# Side-chain replacements in a minibinder against a Bacteroidota peptidyl-prolyl isomerase

A surface that mixes hydrophobic, amide and charged side chains poses a chemical problem: a binder must cover the nonpolar parts without stranding polar groups that it separates from water. The site studied here, on a peptidyl-prolyl cis-trans isomerase from Bacteroidota, was such a surface. All structures and effects were computed, with predicted complexes scored at the interface, and none was measured.

Target sequence: MHRFVYILITLVLFSCQEEEPDQPKEVNWTKNDSYTLGKNVAENEELKIRIFLEMHKDWDVQQTGTGLRYYIYEKGDGPIPERKQVAEIEYVVSLLDGTECYRTEDDEYEELLVDQSDVETGVQEAIKLMHVGDRAKLIIPSHIGHGLLGDRNKIPPLTTLVVDLHLMGIK

Starting binder sequence: QTKKERKKEFFEEMYQELRSKLRKLIKKMEENPNGDPEIIMLLLKEFAELMEIMMLLFKYFLKQ

Structure prediction before any mutation:
């Protein structure tokens, strides 16, 4: 008799310590909390880019309104790509620490449909600032790159990219 | 101003800004010791990012 009463009491106490499955944890987010986190991410990327550019003071970098940084270090004499044209590009994609993520194969190029291919917004913006034959260094903040999720492969979430881009042609 | 002096001045400016951000982050963690796991994960992500920036800054300072 007493054994079963003790077991029953123990089970009741154990049940009272369990979280109810129909009471989800509430995330106490406000608009200010979301704004603050977004601002911190942007500020921290700016700090990384500032440090990187101090290490590359020989880069004559231009900055656009989106935050794209570019330095055209070899100039071609060809046309500027326009919407609906296909750009032929070679590239090396790296992280700020120098880790290489992607590169086009030797003697190969990739095709990019201007304003329509599913590539980084920063790359789409950059090619429209370049002439065929140009080579550029790009610094692409995450919001015009692979954003919050990264590319779920070699590019982590919220990651600034360094891209060496050669615009080889248009067709 | 010499290249060495500019480098040291840039390092100190960035280091103080990073220390300030880190101090604020530690305070938020202390104020939320049993906080929501999602908030804790966001604070840990911010901490990792500040450490990455600190590592970049030291890499810059140790280079010629």
């Amino acid at each position: 008799m007493h054994r079963f009463v003790y077991i029953l009491i123990t089970l009741v106490l154990f049940s009272c310590q369990e979280e109810e499955p129909d009471q989800p944890k509430e995330v106490n987010w406000t608009k200010n909390d979301s704004y603050t986190l977004g601002k911190n991410v942007a500020e921290n990327e700016e700090l990384k880019i500032r440090i990187f550019l101090e290490m590359h003071k020989d880069w004559d970098v231009q900055q656009t309104g989106t935050g794209l940084r570019y330095y055209i270090y070899e100039k071609g004499d060809g046309p500027i790509p326009e919407r609906k044209q296909v750009a032929e590009i070679e590239y090396v994609v790296s992280l700020l620490d120098g880790t290489e993520c992607y590169r086009t194969e030797d003697d190969e190029y990739e095709e990019l449909l201007v304003d329509q291919s599913d590539v980084e917004t920063g790359v789409q913006e950059a090619i429209k600032l370049m002439h065929v034959g140009d080579r550029a260094k790009l610094i692409i903040p995450s919001h015009i790159g692979h954003g919050l999720l990264g590319d779920r492969n070699k590019i982590p979430p919220l990651t600034t990219l360094v891209v060496d881009l050669h615009l080889m042609g248009i067709k | 101003q010499t290249k060495k002096e500019r480098k040291k001045e840039f390092f100190e400016e960035m280091y103080q800004e990073l220390r300030s951000k880190l101090r604020k982050l530690i305070k938020k963690m202390e104020e939320n010791p049993n906080g929501d796991p999602e908030i804790i994960m966001l604070l840990l992500k911010e901490f990792a990012e500040l450490m990455e920036i600190m590592m970049l800054l030291f890499k810059y300072f140790l280079k010629q």

The 64-residue binder began with two helices lying against the target's Leu47 and Ile51, flanked by salt bridges to target Glu43, Lys48 and Arg50. Each variant was made from, and compared with, the best design so far, called the baseline.

## 1. E46Y

E46Y was predicted to weaken binding greatly. Binder Glu46, in the second helix, had rested against target Asn40 and hydrogen-bonded to Asn44. Tyrosine touched both but made no such bond. The pose shifted, costing binder Lys21 its hydrogen bond to target Asn44 and binder Glu49 its salt bridge to target Lys48. In this setting, the ring apparently disturbed a polar network.

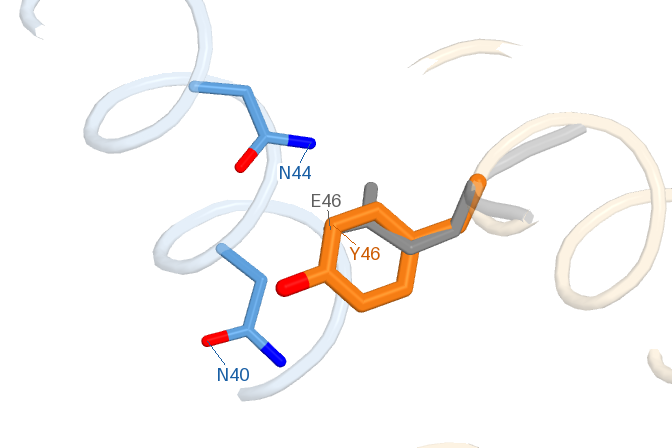
E46Y beside target Asn40 and Asn44, with the old side chain in gray, the new one in orange and target residues in blue. Dashes in these pictures mark polar contacts in a single prediction; only those that persist from model to model count as bonds in the text.

## 2. I39V

I39V left the modelled interaction essentially unchanged and was not kept. Although the pose moved, valine at this second-helix position met target Trp29 as isoleucine had, suggesting that the smaller branched side chain sufficed.

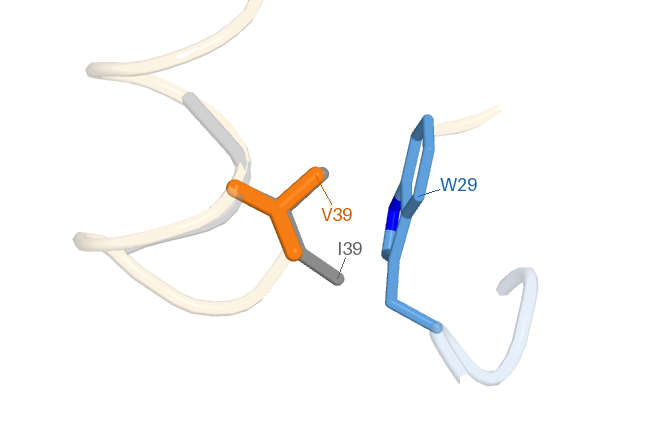
I39V with target Trp29, the old binder laid onto the new pose.

## 3. E13R, K21A, I53E and K59M

This variant was far inferior by the score, and no reliable complex was predicted. Binder Glu13 had paired with target Arg50, Lys21 with target Glu43, and Ile53 had nestled among target Asn44, Leu47 and Lys48. Binder Lys59 had only grazed target Asp97. Reversing one charge, removing another and placing a carboxylate in a packed position were all plausible causes.

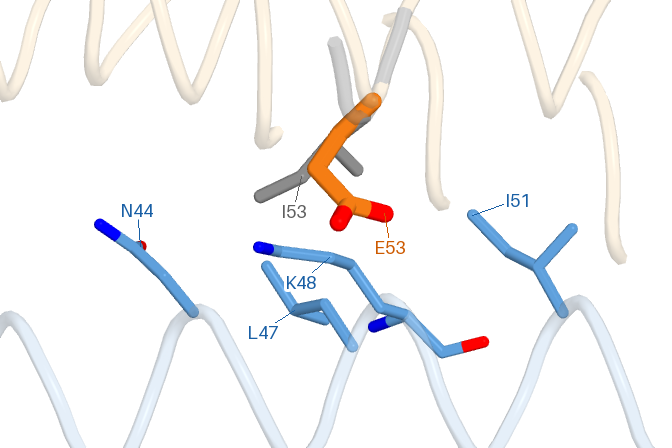
I53E laid onto the earlier pose, with target Asn44, Leu47, Lys48 and Ile51.

## 4. K21Q, K28H, I53Q and Y60K

The modelled interaction got much weaker with these replacements. Binder Gln21 exchanged the salt bridge to target Glu43 for neutral hydrogen bonds to Asn40 and Glu43, while binder His28 settled against target Thr36. In the shifted pose, binder Gln53 met target Lys48 and Ile51 but left Asn44 and Leu47. Binder Lys60 bonded to the backbone of target Met55 but lost tyrosine's contact with Glu54. The new polar contacts seemed a poor trade for the lost packing and charge pairing.

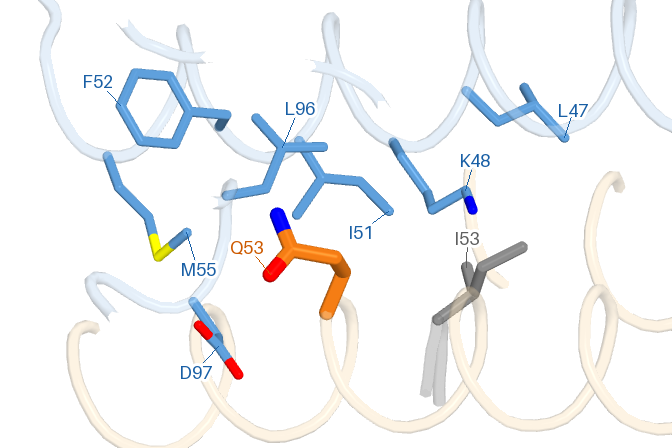
I53Q near target Leu47, Lys48, Ile51 and Met55.

## 5. F10H, E17W, I53M and K59Q

Together, these replacements were computed to be highly unfavorable, and no credible pose emerged. Binder Phe10 had covered target Ile51 and Glu54, binder Glu17 and Ile53 had both adjoined target Leu47, and binder Lys59 had been peripheral. A more polar ring, a bulky indole and a flexible methionine may each have spoiled the fit over this patch.

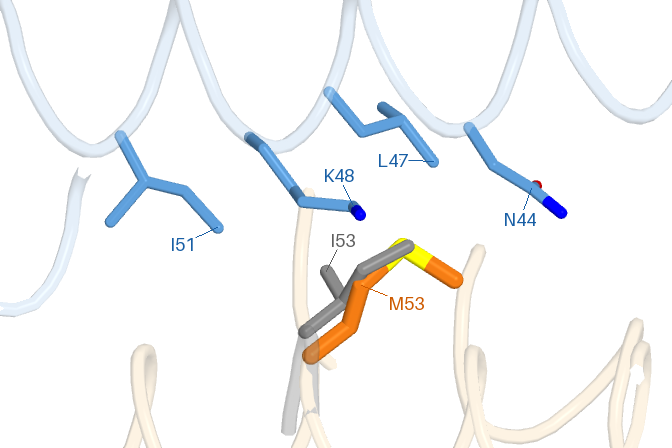
I53M laid onto the earlier pose, with target Asn44, Leu47, Lys48 and Ile51.

## 6. E17Q, L18N, P37A and L42F

This combination was predicted to diminish binding sharply, leaving the pose uncertain. Of the original binder residues, only Glu17 had leaned firmly on the target, at Leu47. Binder Leu18 and Leu42 had brushed target Leu47 and Leu37, respectively, and Pro37 had no lasting contact. These sparse contacts did not explain the loss.

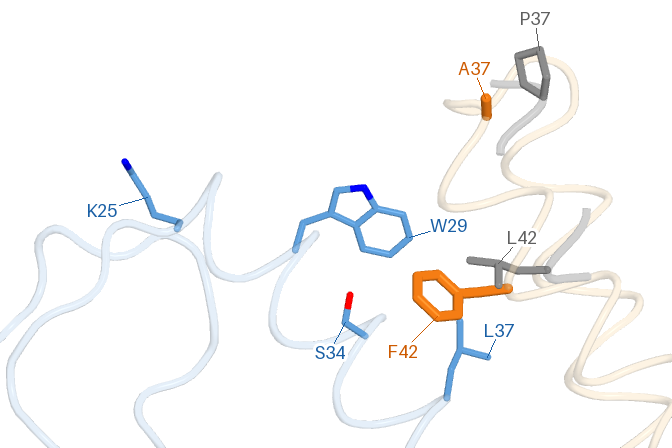
L42F and P37A near target Lys25, Trp29, Ser34 and Leu37.

## 7. A48L

With A48L, predicted binding stayed about level, and the baseline stood. The pose shifted, but neither side chain at this second-helix position engaged the target consistently, so the added hydrophobic bulk presumably had nothing to cover.

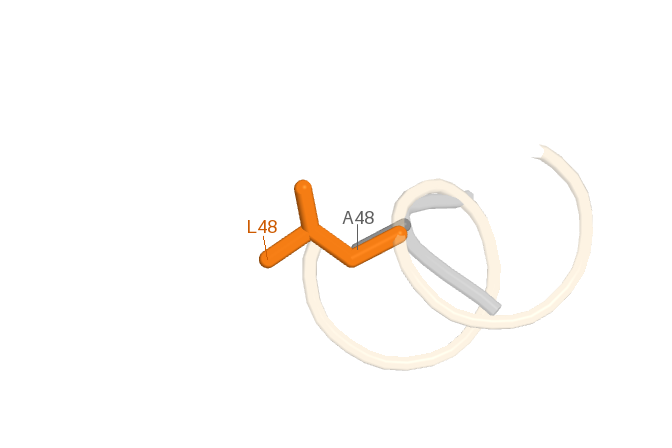
A48L, the old binder laid onto the new pose, with no target residue close enough to draw.

## 8. I39P, E46A, E49D and L57M

These second-helix replacements made the modelled interaction far weaker. Binder Pro39 still met target Trp29, and Asp49 preserved the salt bridge to target Lys48. However, binder Ala46 gave up the hydrogen bond to target Asn44 and scarcely reached Asn40, and Met57 largely withdrew from target Ile51. New contacts with target Asp33, Leu37 and Val41 in the shifted pose apparently did not compensate.

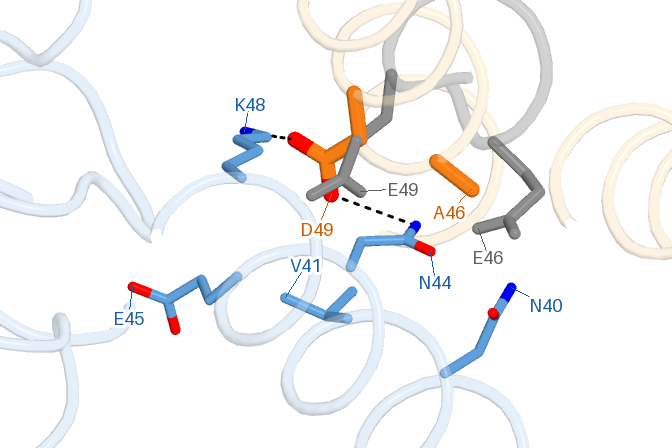
E49D and E46A near target Asn40, Val41, Asn44 and Lys48.

## 9. E31K, M41G, E46Y and E49D

This variant was predicted to boost binding greatly and became the baseline. Binder Glu31, in the loop between the helices, had made no regular contact. Lysine there lay along target Glu26 and Trp29 and formed a salt bridge with Asp33, a natural match for an acidic patch. As the pose shifted, binder Lys28 also engaged target Trp29, Asp33 and Thr36.

Binder Tyr46 gave up the hydrogen bond to target Asn44 and covered Leu37, Asn40 and Val41, a more hydrophobic setting than it had found alone. Binder Asp49 retained the bridge to target Lys48, and position 41 stayed off the interface. No replacement could be credited individually, but the effect of E46Y evidently depended on its companions.

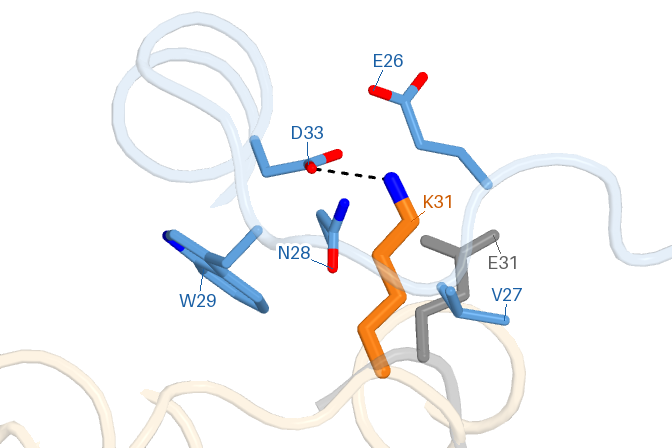
E31K with target Glu26, Trp29 and Asp33, the old binder laid onto the new pose.

## 10. K45M

K45M was computed to be unfavorable. Binder Lys45, in the second helix, had lain against target Leu158 and hydrogen-bonded to its backbone, despite the nearby positive charge of target Lys48. Methionine, which lacks the amine, held no steady contact. The pose moved, and binder Lys28 let go of target Trp29 and Thr36. The backbone bond was probably worth more than relief from the repulsion.

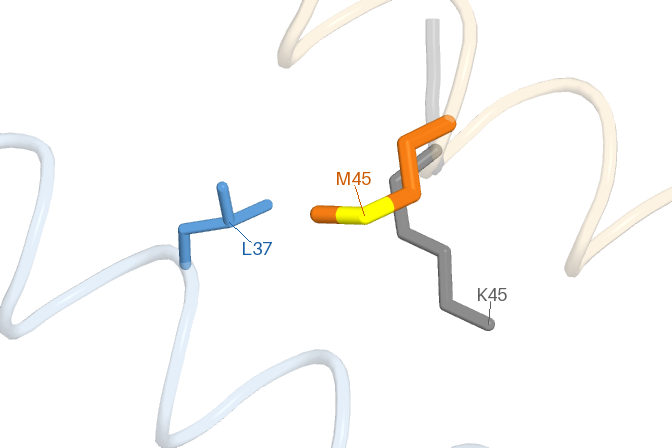
K45M with target Leu37, the old binder laid onto the new pose.

## 11. M14I, I39V, L42A and L56T

The modelled interaction got weaker with this set. Binder Ile14 kept methionine's contacts with target Leu47 and Ile51, and Val39 stayed on target Trp29. Binder Ala42, however, no longer reached target Leu37, and Thr56 left target Lys48 and only skimmed Ile51. Shortening the two leucines was a plausible cause, although the shifted pose also rearranged hydrogen bonds elsewhere.

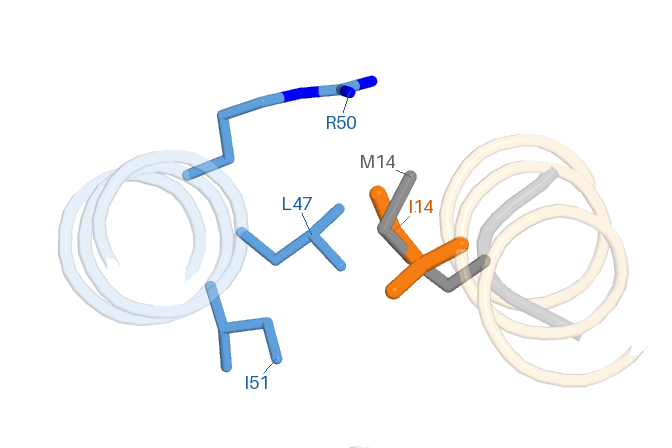
M14I with target Leu47, Arg50 and Ile51, the old binder laid onto the new pose.

## 12. R23N, K31L, L43Y and Y60V

Predicted binding weakened markedly in this variant. Binder Asn23 lost arginine's salt bridge to target Glu19, and Leu31 lost lysine's bridge to target Asp33, keeping only a glancing contact with Glu26. The pose shifted, with binder Tyr43 meeting target Trp29 instead of Leu37, while Val60 still touched target Glu54 and Met55. Removing positive charges that faced acidic residues likely contributed.

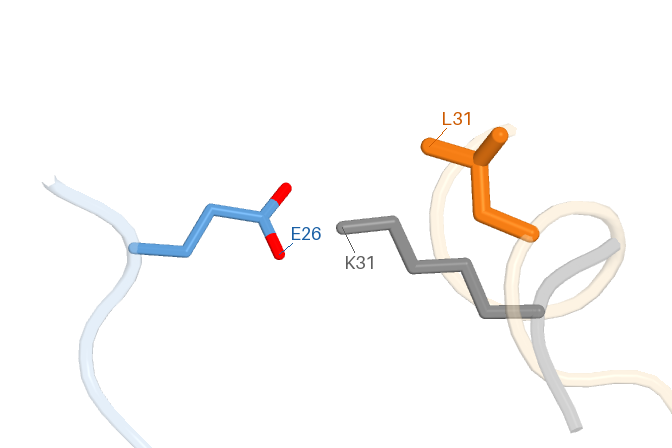
K31L with target Glu26, the old binder laid onto the new pose.

## 13. L18V

L18V was inferior by the score. Binder Leu18, in the first helix, had just reached target Val12, and the shorter valine did not. The salt bridge between binder Arg23 and target Glu19 also disappeared. So faint a direct contact explained little, and valine's lower helix propensity may have mattered.

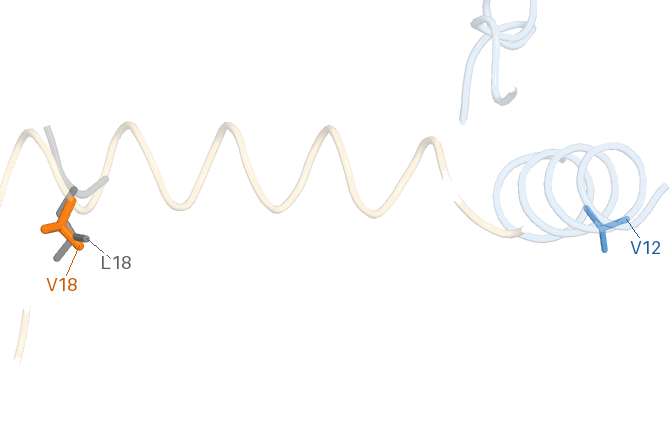
L18V near target Val12.

## 14. K31Q, I39W, Y46S and M54F

These replacements were predicted to diminish binding. Neutral Gln31 in the binder's loop lost the contacts with target Glu26, Trp29 and Asp33, while binder Trp39 lay on target Asp33 and Leu37 instead of Trp29. Binder Ser46 hydrogen-bonded to target Asn40 but left Leu37 and Val41 uncovered by that side chain, and binder Phe54 lost methionine's contact with target Ile9. Both charge pairing and nonpolar coverage appeared to suffer.

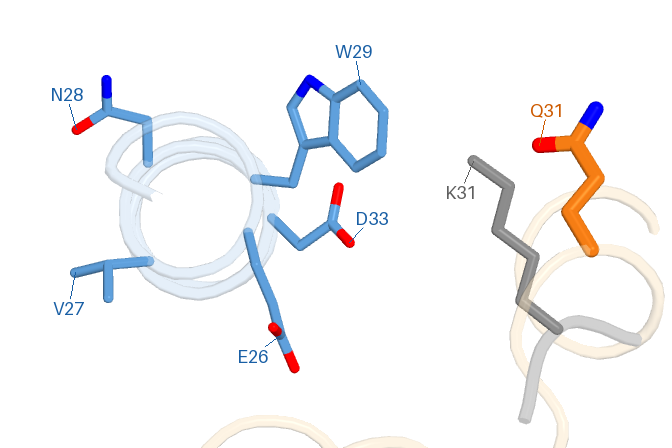
K31Q near target Glu26, Trp29 and Asp33.

## 15. R23Y, E30F, K45R and L62G

The computed effect of this set was severely unfavorable, with no dependable pose. In the baseline, binder Arg23 had paired with target Glu19, Lys45 had bonded to the backbone of target Leu158, and Leu62 had touched target Met1. Binder Glu30 had been free. Arginine at position 45 preserved charge but not shape, though its effect could not be separated from the rest.

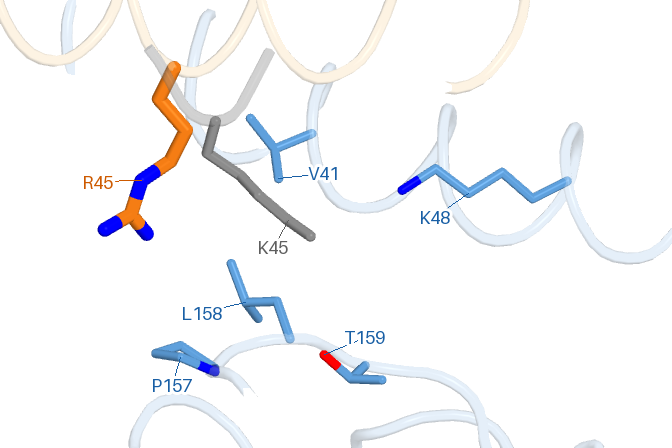
K45R near target Val41, Lys48, Pro157, Leu158 and Thr159.

## 16. R19K, K24E, P33K and L62A

The modelled interaction was about as strong as before with these replacements, which were not retained. Binder Lys19 met target Cys16 more fully than arginine had, while Ala62 lost leucine's contact with target Met1. Binder position 24 remained at the fringe of target Asn40, and position 33 traded a light touch on target Trp29 for one on Val27. These edge positions seemed tolerant, unless small effects cancelled.

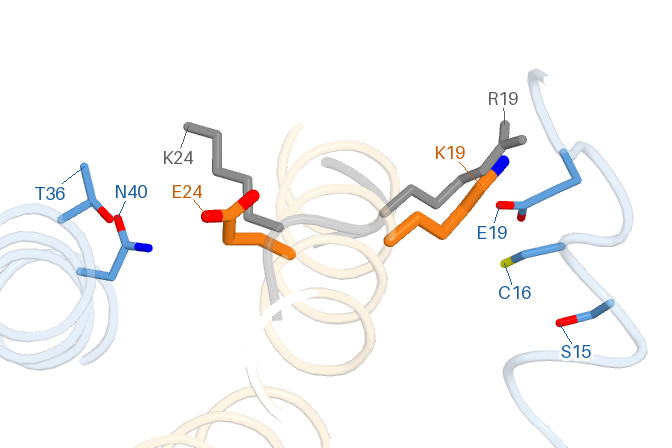
R19K and K24E near target Ser15, Cys16, Glu19, Thr36 and Asn40.

## 17. F10Y

F10Y alone was predicted to weaken binding drastically, and the complex could no longer be modelled with confidence. Binder Phe10, in the first helix, had fitted against target Arg50, Ile51 and Glu54. Tyrosine adds only a hydroxyl, which suggested that the site had little room or tolerance for a polar group. The earlier variant containing F10H was consistent with this reading.

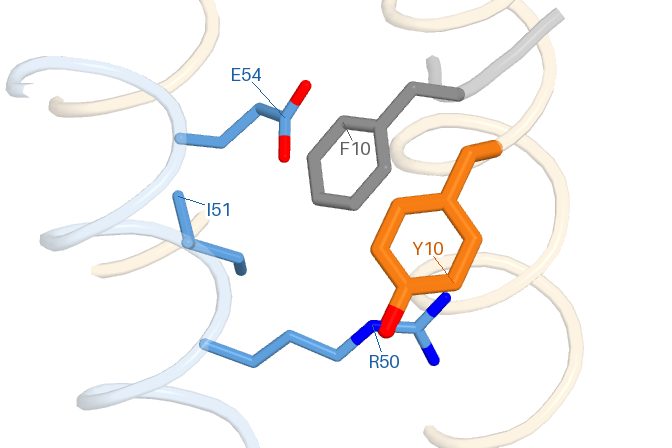
F10Y laid onto the earlier pose, with target Arg50, Ile51 and Glu54.

## 18. E30R

E30R made the modelled interaction stronger and was carried forward. Binder Glu30, at the end of the first helix, had no steady partner, and arginine only grazed target Glu19. That contact hardly accounted for the gain. More likely, exchanging a negative charge for a positive one suited the target's acidic loop at longer range.

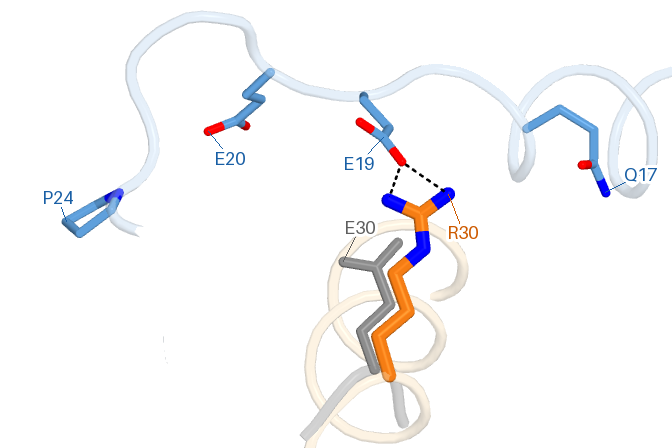
E30R near target Gln17, Glu19, Glu20 and Pro24.

## 19. S20E

S20E made no appreciable difference to predicted binding and was not adopted. Neither side chain at this first-helix position held a target contact, so the added charge probably remained in solvent.

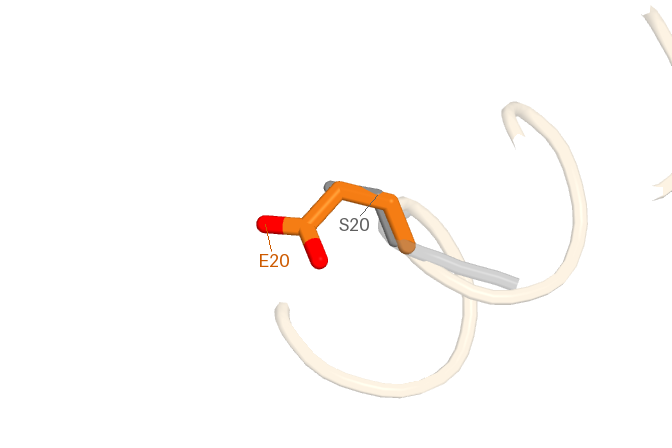
S20E, with no target residue close enough to draw.

## The resulting design and what the target favored

The best design was variant 18, carrying E30R, E31K, M41G, E46Y and E49D. It was far superior to the starting binder by the score, and its interface was predicted with confidence.

Final binder sequence: QTKKERKKEFFEEMYQELRSKLRKLIKKMRKNPNGDPEIIGLLLKYFADLMEIMMLLFKYFLKQ

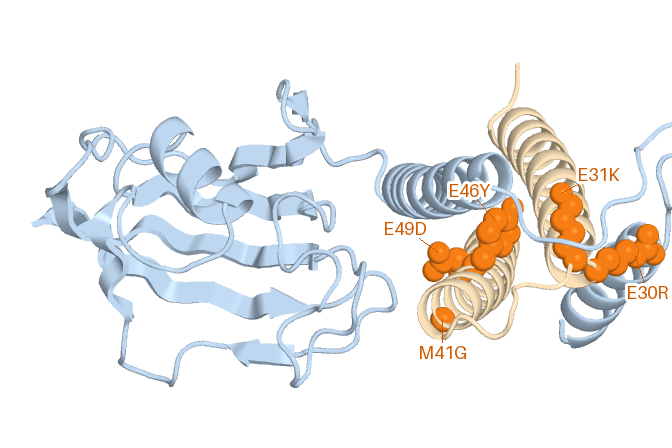
The final complex, with the target in pale blue, the binder in pale orange and side chains that differ from the start as orange spheres.

The predictions favored a nonpolar center, with binder Phe10, Met14, Ile53 and Leu57 over target Leu47 and Ile51. The evidence was clearest for phenylalanine at position 10, whereas Ile53 was only replaced alongside other residues. Binder Leu18, Leu22 and Met54 extended the hydrophobic coverage to target Val12, and Leu42 and Leu43 covered target Leu37. Either isoleucine or valine at position 39 served target Trp29. Tyr46, over target Asn40 and Val41, was favored only in combination.

Around this center, the predictions favored complementary polar groups: binder Glu13 against target Arg50, Asp49 and Glu52 against target Lys48, Lys21 bonded to target Asn44, and Lys45 bonded to the backbone of target Leu158. Positive side chains at binder positions 28, 30 and 31 suited the acidic stretch from target Glu19 to Asp33.

The predictions argued against a polar ring at binder position 10, valine at 18 and methionine at 45. Less directly, they disfavored neutralizing Lys31, replacing Ile53 or shortening the interface leucines of the second helix. The replacements tried at binder positions 20 and 48, away from the target, offered no predicted gain.